User: A tryptophan in a loop marks this site on odorant-binding protein 57d, from fruit flies of the melanogaster group. How does the starting minibinder meet it?

Target: MRSNSEFYDPCPHTNGIDEDEAEAVFRDWPAYLSLSSVNRTHKCYVICIFQYYNIVSTSGEITLEKYYDSGVIDEFAVAPKINRCRYEFRKEEDFCERMFAVFNCLRQELLMSS

Starting binder: MKKEERIEFEIDFISRFFFSLGRGKSSESYEEAVKGLYKYVDSKPPSERKIAKKALKALIKELEEE

Backbone model:
């Protein structure tokens, strides 16, 4: 059983969710991106994880180079969509809502672009 | 221990996100993502590589069993 104070996953404590709720979000990840039940706290939790792994900076910069370089993400398909999605949500002032919307936008565009 | 869990969590969380983007559309996208993840794991520092590879193999087995 994970401890709330463990180094590798500090995000539940930071965002005020208990370990059971965090585990449910993690188990259903990333399907939660499109569910109507996703609230701001869950969005903050997901974005906190992205920050922990240096994918999202505190200023909202998105860095995926290590995943582009390995080929797990197709840079040609993804980078333009990220730029477009960041522009679309640029006026959302809430950090969690904005960044989550960007990744949700990315997921939706990639699912549609088959 | 905590370092090991950090590496395992990264592989699991990030992989699930990117697999979900291609899984419902084509087996080629899935296979490309798997190849990229093994390449990513092989690029990790030696101290992390064995842990990351074990985590990736476990995740792939789980995904194929659905």
């Amino acid at each position: 059983m994970r401890s709330n104070s463990e180094f590798y996953d500090p995000c539940p404590h930071t965002n005020g969710i208990d370990e059971d709720e965090a585990e449910a979000v993690f188990r259903d990840w990333p399907a939660y991106l499109s569910l109507s039940s996703v609230n701001r706290t869950h969005k903050c939790y997901v974005i906190c994880i992205f920050q922990y792994y240096n994918i999202v900076s505190t200023s909202g910069e998105i860095t995926l180079e290590k995943y582009y370089d390995s080929g797990v993400i197709d840079e040609f398909a993804v980078a333009p969509k990220i730029n477009r999605c960041r522009y679309e949500f640029r006026k959302e002032e809430d950090f969690c809502e904005r960044m989550f919307a960007v990744f949700n936008c990315l997921r939706q565009e990639l699912l549609m672009s088959s | 221990m905590k370092k090991e869990e950090r590496i395992e969590f990264e592989i699991d969380f990030i992989s699930r996100f990117f697999f979900s983007l291609g899984r419902g559309k084509s087996s080629e996208s899935y296979e490309e993502a798997v190849k990229g993840l093994y390449k990513y794991v092989d690029s990790k520092p030696p101290s992390e590589r064995k842990i990351a590879k074990k985590a990736l193999k476990a995740l792939i087995k789980e995904l194929e069993e659905e």

Reply: Every structure and binding effect here is computed, not measured. On binder helix 1, Phe13 and Phe17 lie against that tryptophan, target Trp29. Binder Phe9, Phe18 and Leu21 extend the nonpolar face, while helix 2 covers target Lys66, Tyr67, Ser70 and Val72.

User: How does A33T/K39N/L63I in the binder alter the interaction?

Reply: The predicted interaction is greatly enhanced, and this mutant becomes the running best. On helix 2, Asn39 keeps the lysine's contact with target Ser70 and adds a hydrogen bond to its backbone, a natural role for a short amide. Binder Thr33 grazes target Val72, and position 63 stays off the interface. The new bond may help, but no substitution is tested alone.

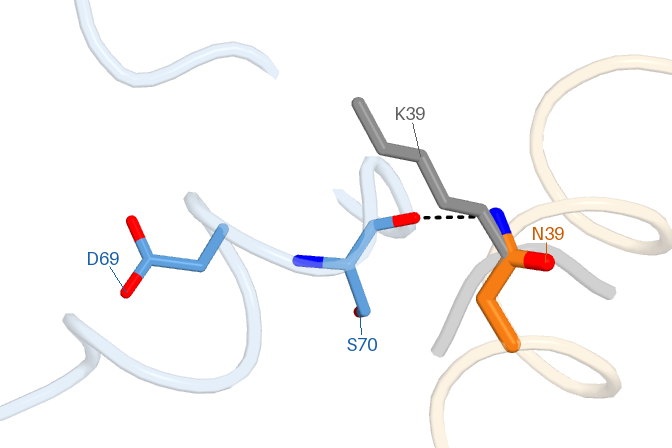
K39N beside target Asp69 and Ser70, with the old side chain gray, the new one orange and target residues blue. The close-ups each come from a single predicted structure, whose polar contacts are dashed; a bond that most other predictions lack is treated as absent in the text.

User: In brief, what is the binding consequence of F18V/R23E/Y40I?

Reply: A steep predicted decline, with no reliable placement of the mutant. Binder Phe18 and Tyr40 both touch target Tyr67 in the running best, and binder Arg23 hydrogen-bonds to the backbone of target Gly71 and Val72. Losing two rings and a hydrogen-bond donor together plausibly undermines this patch.

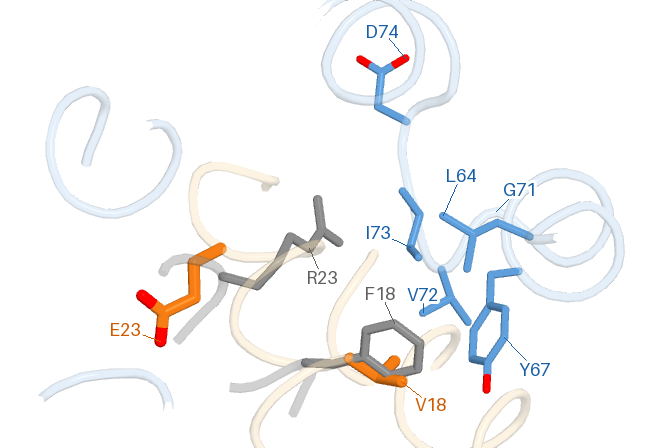
F18V and R23E near target Tyr67, Gly71, Val72 and Ile73.

User: In what direction, if any, would R16W/F17V/G36K move binding?

Reply: Sharply downward in the prediction, which settles on no trustworthy pose. Valine probably cannot fill the space Phe17 occupies among target Trp29, Phe50 and Phe103. Lysine may crowd the target surface that Gly36 skims, and tryptophan adds bulk where Arg16 has no lasting contact. Their effects cannot be separated.

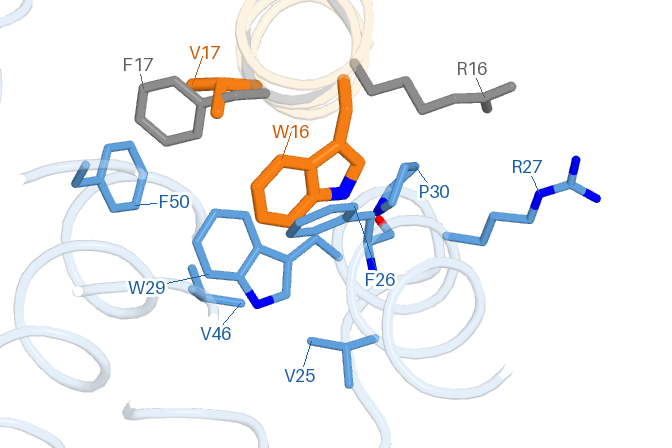
F17V and R16W, laid onto the earlier pose, near target Phe26, Trp29 and Phe50.

User: What does F13Y do to the interaction?

Reply: The modelled interaction is diminished. Binder Phe13 nestles against target Phe26, Ile49 and Phe50, whereas tyrosine retains only Phe26. Its extra hydroxyl presumably fits poorly in this nonpolar pocket.

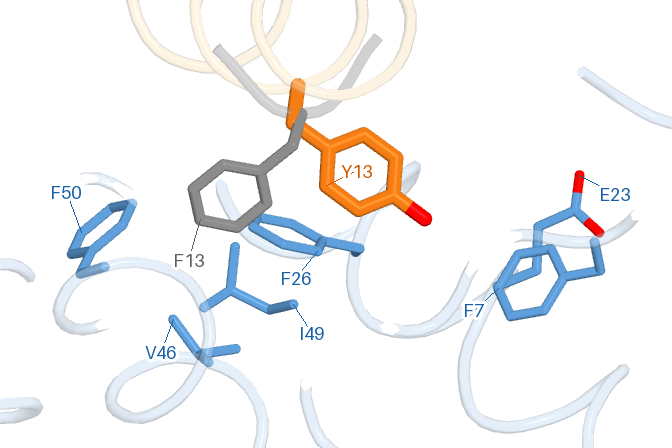
F13Y with target Glu23, Phe26, Ile49 and Phe50.

User: What is the short verdict on F18E?

Reply: A large decline in predicted binding, leaving no dependable pose. Binder Phe18 rests on target Tyr67, Val72 and Ile73. Glutamate would trade that hydrophobic packing for a charge that is costly to bury.

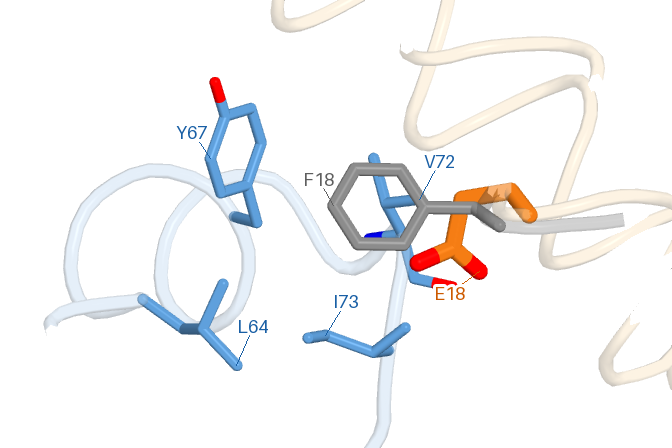
F18E, laid onto the earlier pose, among target Leu64, Tyr67, Val72 and Ile73.

User: Which way, if any, does R16D move binding?

Reply: Far downward, as computed. Binder Arg16 has no stable partner at this stage, and aspartate merely brushes target Pro30. The charge reversal may matter, but the contacts do not explain the drop.

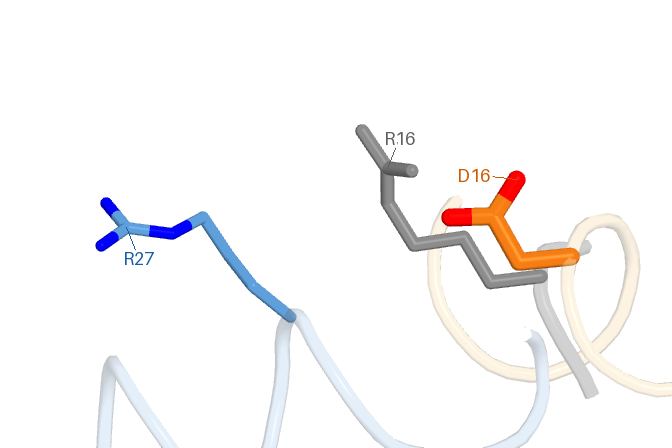
R16D beside target Arg27.

User: How does E10Y/R23L affect the interaction?

Reply: It is predicted to be greatly diminished. Binder Glu10 leans on target Tyr53, while Tyr10 also reaches target Pro10, Cys11, Ile49 and Tyr52 and hydrogen-bonds to Asp9. However, Leu23 loses the arginine's bonds to the target backbone, the pose shifts, and binder Phe9 leaves target Ile49. New local contacts may come at the expense of the overall fit.

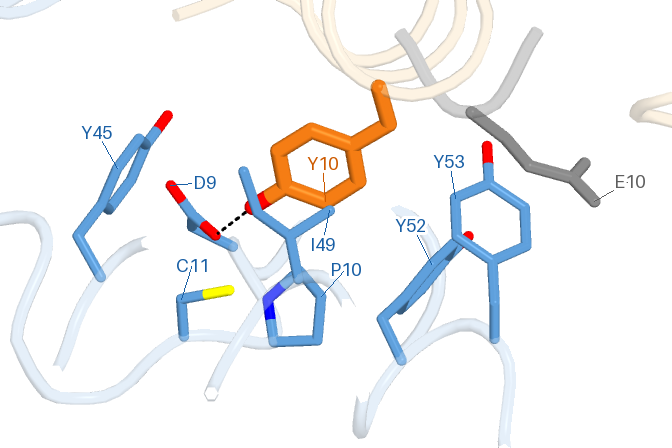
E10Y among target Asp9, Pro10, Tyr52 and Tyr53.

User: How would you sum up R6E/I14L?

Reply: A predicted improvement, making it the running best. Where Arg6 only grazes target Tyr53, Glu6 lies against target Tyr8 and hydrogen-bonds to Tyr52, whose hydroxyl suits a carboxylate. Leu14 keeps the isoleucine's contact with target Tyr67, and binder Phe9 gains target Tyr8 and Pro10. Either substitution could be responsible.

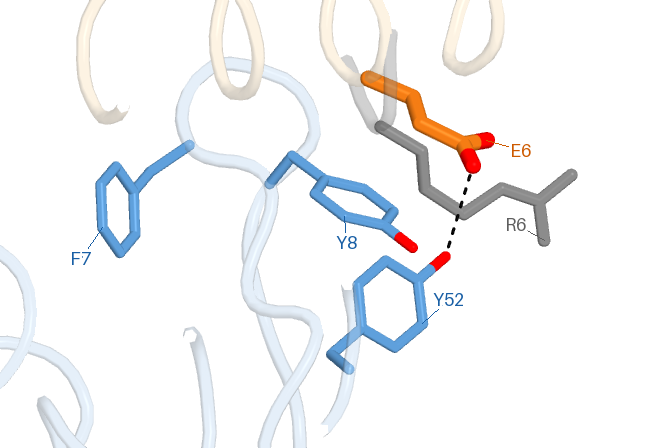
R6E with target Phe7, Tyr8 and Tyr52.

User: Where does K2E take binding?

Reply: Downward, by prediction. Neither residue at binder position 2 holds a contact with the target. Binder Lys25 loses target Ser114 at the helix's far end, but the cause is unclear.

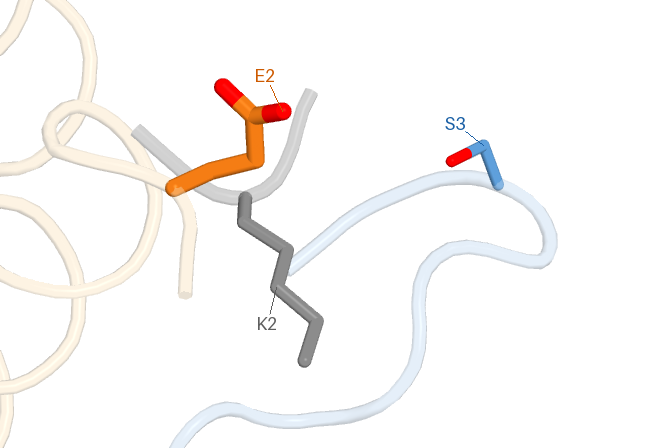
K2E near target Ser3.

User: How does the interaction respond to F17M/S20Q?

Reply: It is diminished in the model. Met17 keeps target Trp29 and Phe50 but loses the ring's contacts with Leu33 and Phe103. Gln20 stays on target Pro30, like the serine, and adds a hydrogen bond to target Arg107. That bond may not repay the lost aromatic packing.

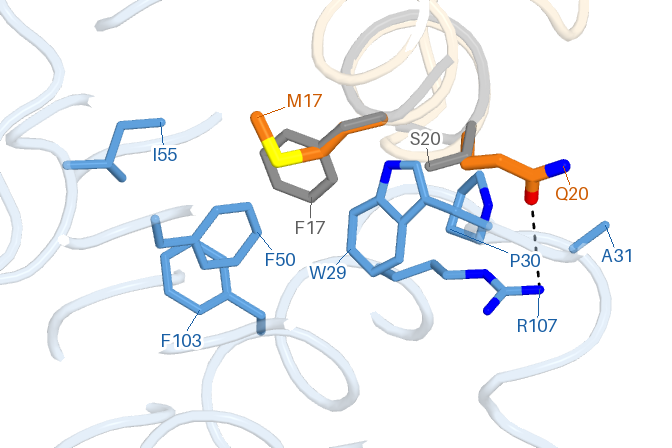
F17M and S20Q with target Trp29, Pro30, Phe50, Phe103 and Arg107.

User: Briefly, what follows from D12T?

Reply: Improvement in predicted binding, so this mutant is now the running best. Both aspartate and threonine touch target Phe26, but a neutral side chain with a methyl group probably suits that ring better. Binder Arg16, one helical turn along, also gains a hydrogen bond to the backbone of target Phe26 and contact with Trp29.

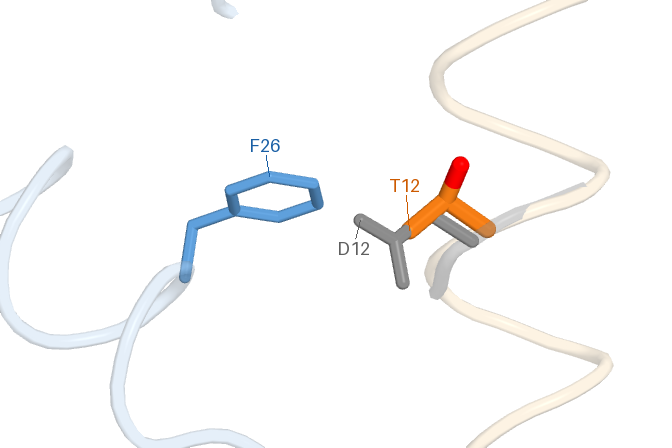
D12T beside target Phe26.

User: Does F13V/T33L/G36S move binding either way?

Reply: Steeply downward, the prediction says. Of Phe13's target partners, Phe26, Trp29, Ile49 and Phe50, the shorter Val13 keeps only the first, and binder Arg16 loses its hydrogen bond. Leu33 skims target Val72 as threonine does, while Ser36 gains a bond to the backbone of target Gly71. An underfilled pocket is a likely, though unisolated, cause.

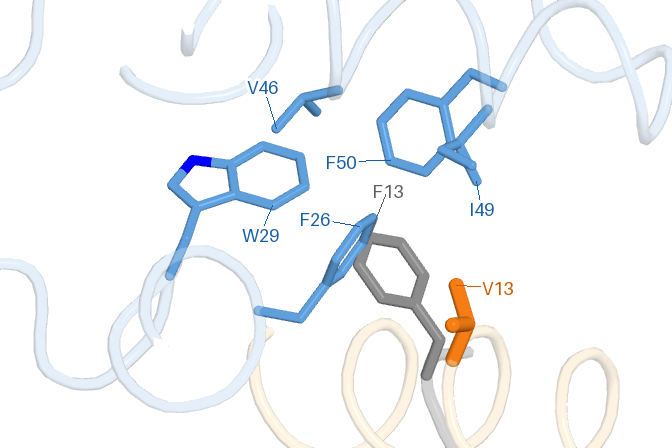
F13V with target Phe26, Trp29, Ile49 and Phe50.

User: What happens to the interaction with F13H/F18M?

Reply: The computed interaction is greatly diminished. His13 touches target Glu23 and Phe26, giving up Trp29, Ile49 and Phe50, perhaps because it is too polar for them. Met18 keeps target Tyr67 and Ile73 but exchanges Val72 for Ile55 and Leu64. Both substitutions may contribute.

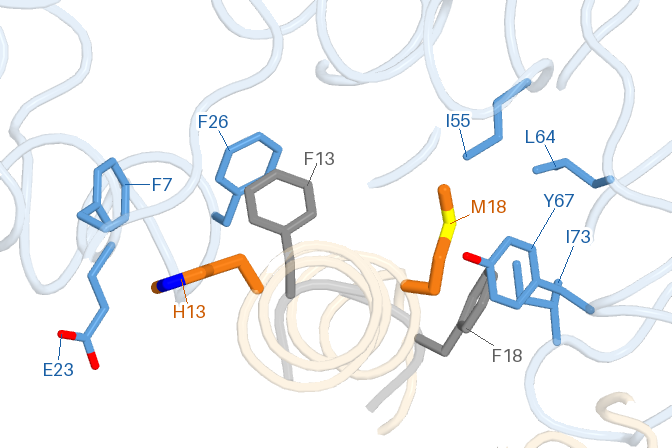
F13H and F18M with target Glu23, Phe26, Ile55, Leu64 and Tyr67.

User: What comes of L21Y/N39S/Y40F?

Reply: A major predicted decline. Binder Leu21 fits against target Leu106, Arg107 and Leu110, whereas the bulkier tyrosine scarcely reaches Arg107. Ser39 loses the asparagine's bond to target Ser70, and Phe40 trades target Lys66 for Ser70 and Val72. The binder shifts and its Glu5 and Phe9 leave target Tyr8, suggesting a disturbance across the interface.

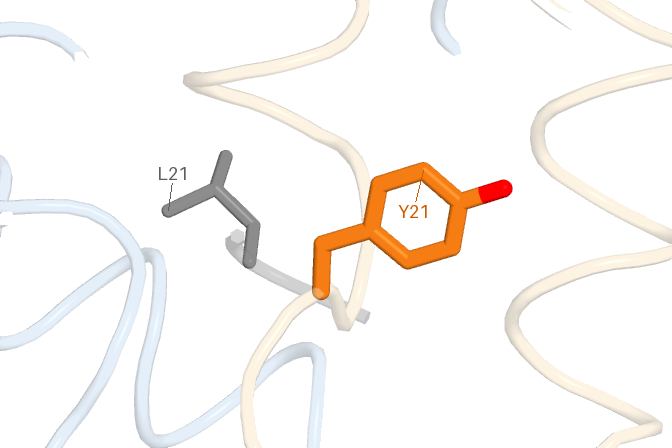
L21Y, with the old binder laid onto the new pose and no target residue near enough to draw.

User: In which direction, if any, does F13M/R16V/F17W send binding?

Reply: Far downward, as modelled. Met13 loses target Trp29 and Phe50, and Val16 cannot make the arginine's bond to target Phe26. Trp17 gains target Leu64 and Ile73 but loses Leu33, while binder Phe9 and Thr12 part from target Phe26. The larger ring apparently fails to compensate and may itself disturb the fit.

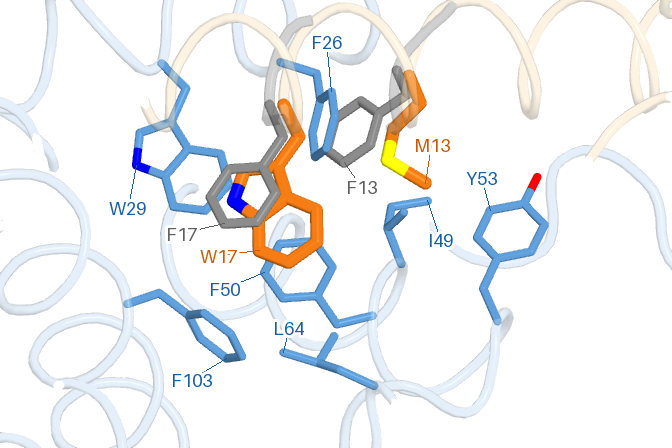
F13M and F17W among target Phe26, Trp29, Phe50 and Phe103.

User: How does E5K alter the interaction?

Reply: It leaves the predicted interaction essentially unaltered, and the running best stands. Glutamate and lysine both rest on target Tyr8, so charge seems to matter little here.

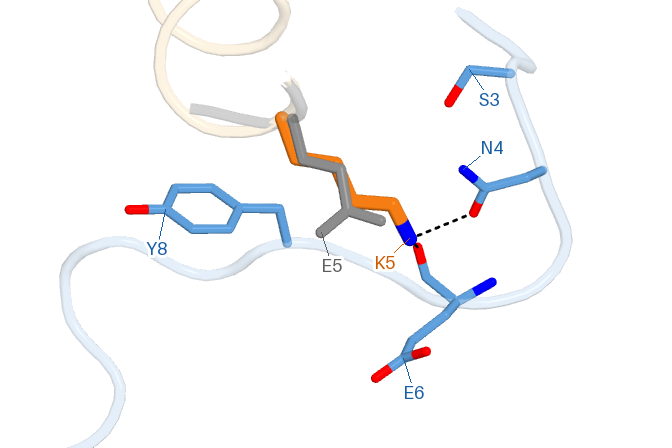
E5K near target Glu6 and Tyr8.

User: Which design is best overall?

Reply: The one carrying R6E/D12T/I14L/A33T/K39N/L63I. It is predicted to bind far better than the start, and its interface is modelled with confidence.

Final binder: MKKEEEIEFEITFLSRFFFSLGRGKSSESYEETVKGLYNYVDSKPPSERKIAKKALKALIKEIEEE

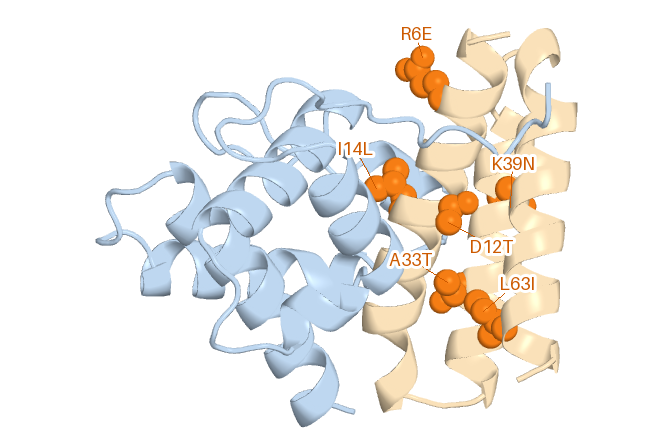
The final complex, with the target pale blue, the binder pale orange and side chains that differ from the start as orange spheres.

User: What does this target want from a binder?

Reply: The predictions favor a phenylalanine-rich face on helix 1: Phe13 against target Phe26, Trp29, Ile49 and Phe50; Phe17 against target Trp29, Leu33, Phe50 and Phe103; and Phe18 against target Tyr67, Val72 and Ile73. Binder Phe9, never varied, and leucines at 14 and 21 extend that face.

Around it, they favor a neutral threonine at binder position 12 and side chains able to hydrogen-bond: Glu6 to target Tyr52, Arg16 to the backbone of target Phe26, and Asn39 to the backbone of target Ser70. Support for Glu6 and Asn39 comes only from combined substitutions.

They argue against a hydroxyl on the ring at binder position 13 and against acidic residues at 2, 16 or 18. Every mutant replacing binder Phe13, Phe17, Phe18, Leu21 or Arg23 fares worse, though most carry other substitutions too, so those residues are safest kept. Position 5 accepts either glutamate or lysine.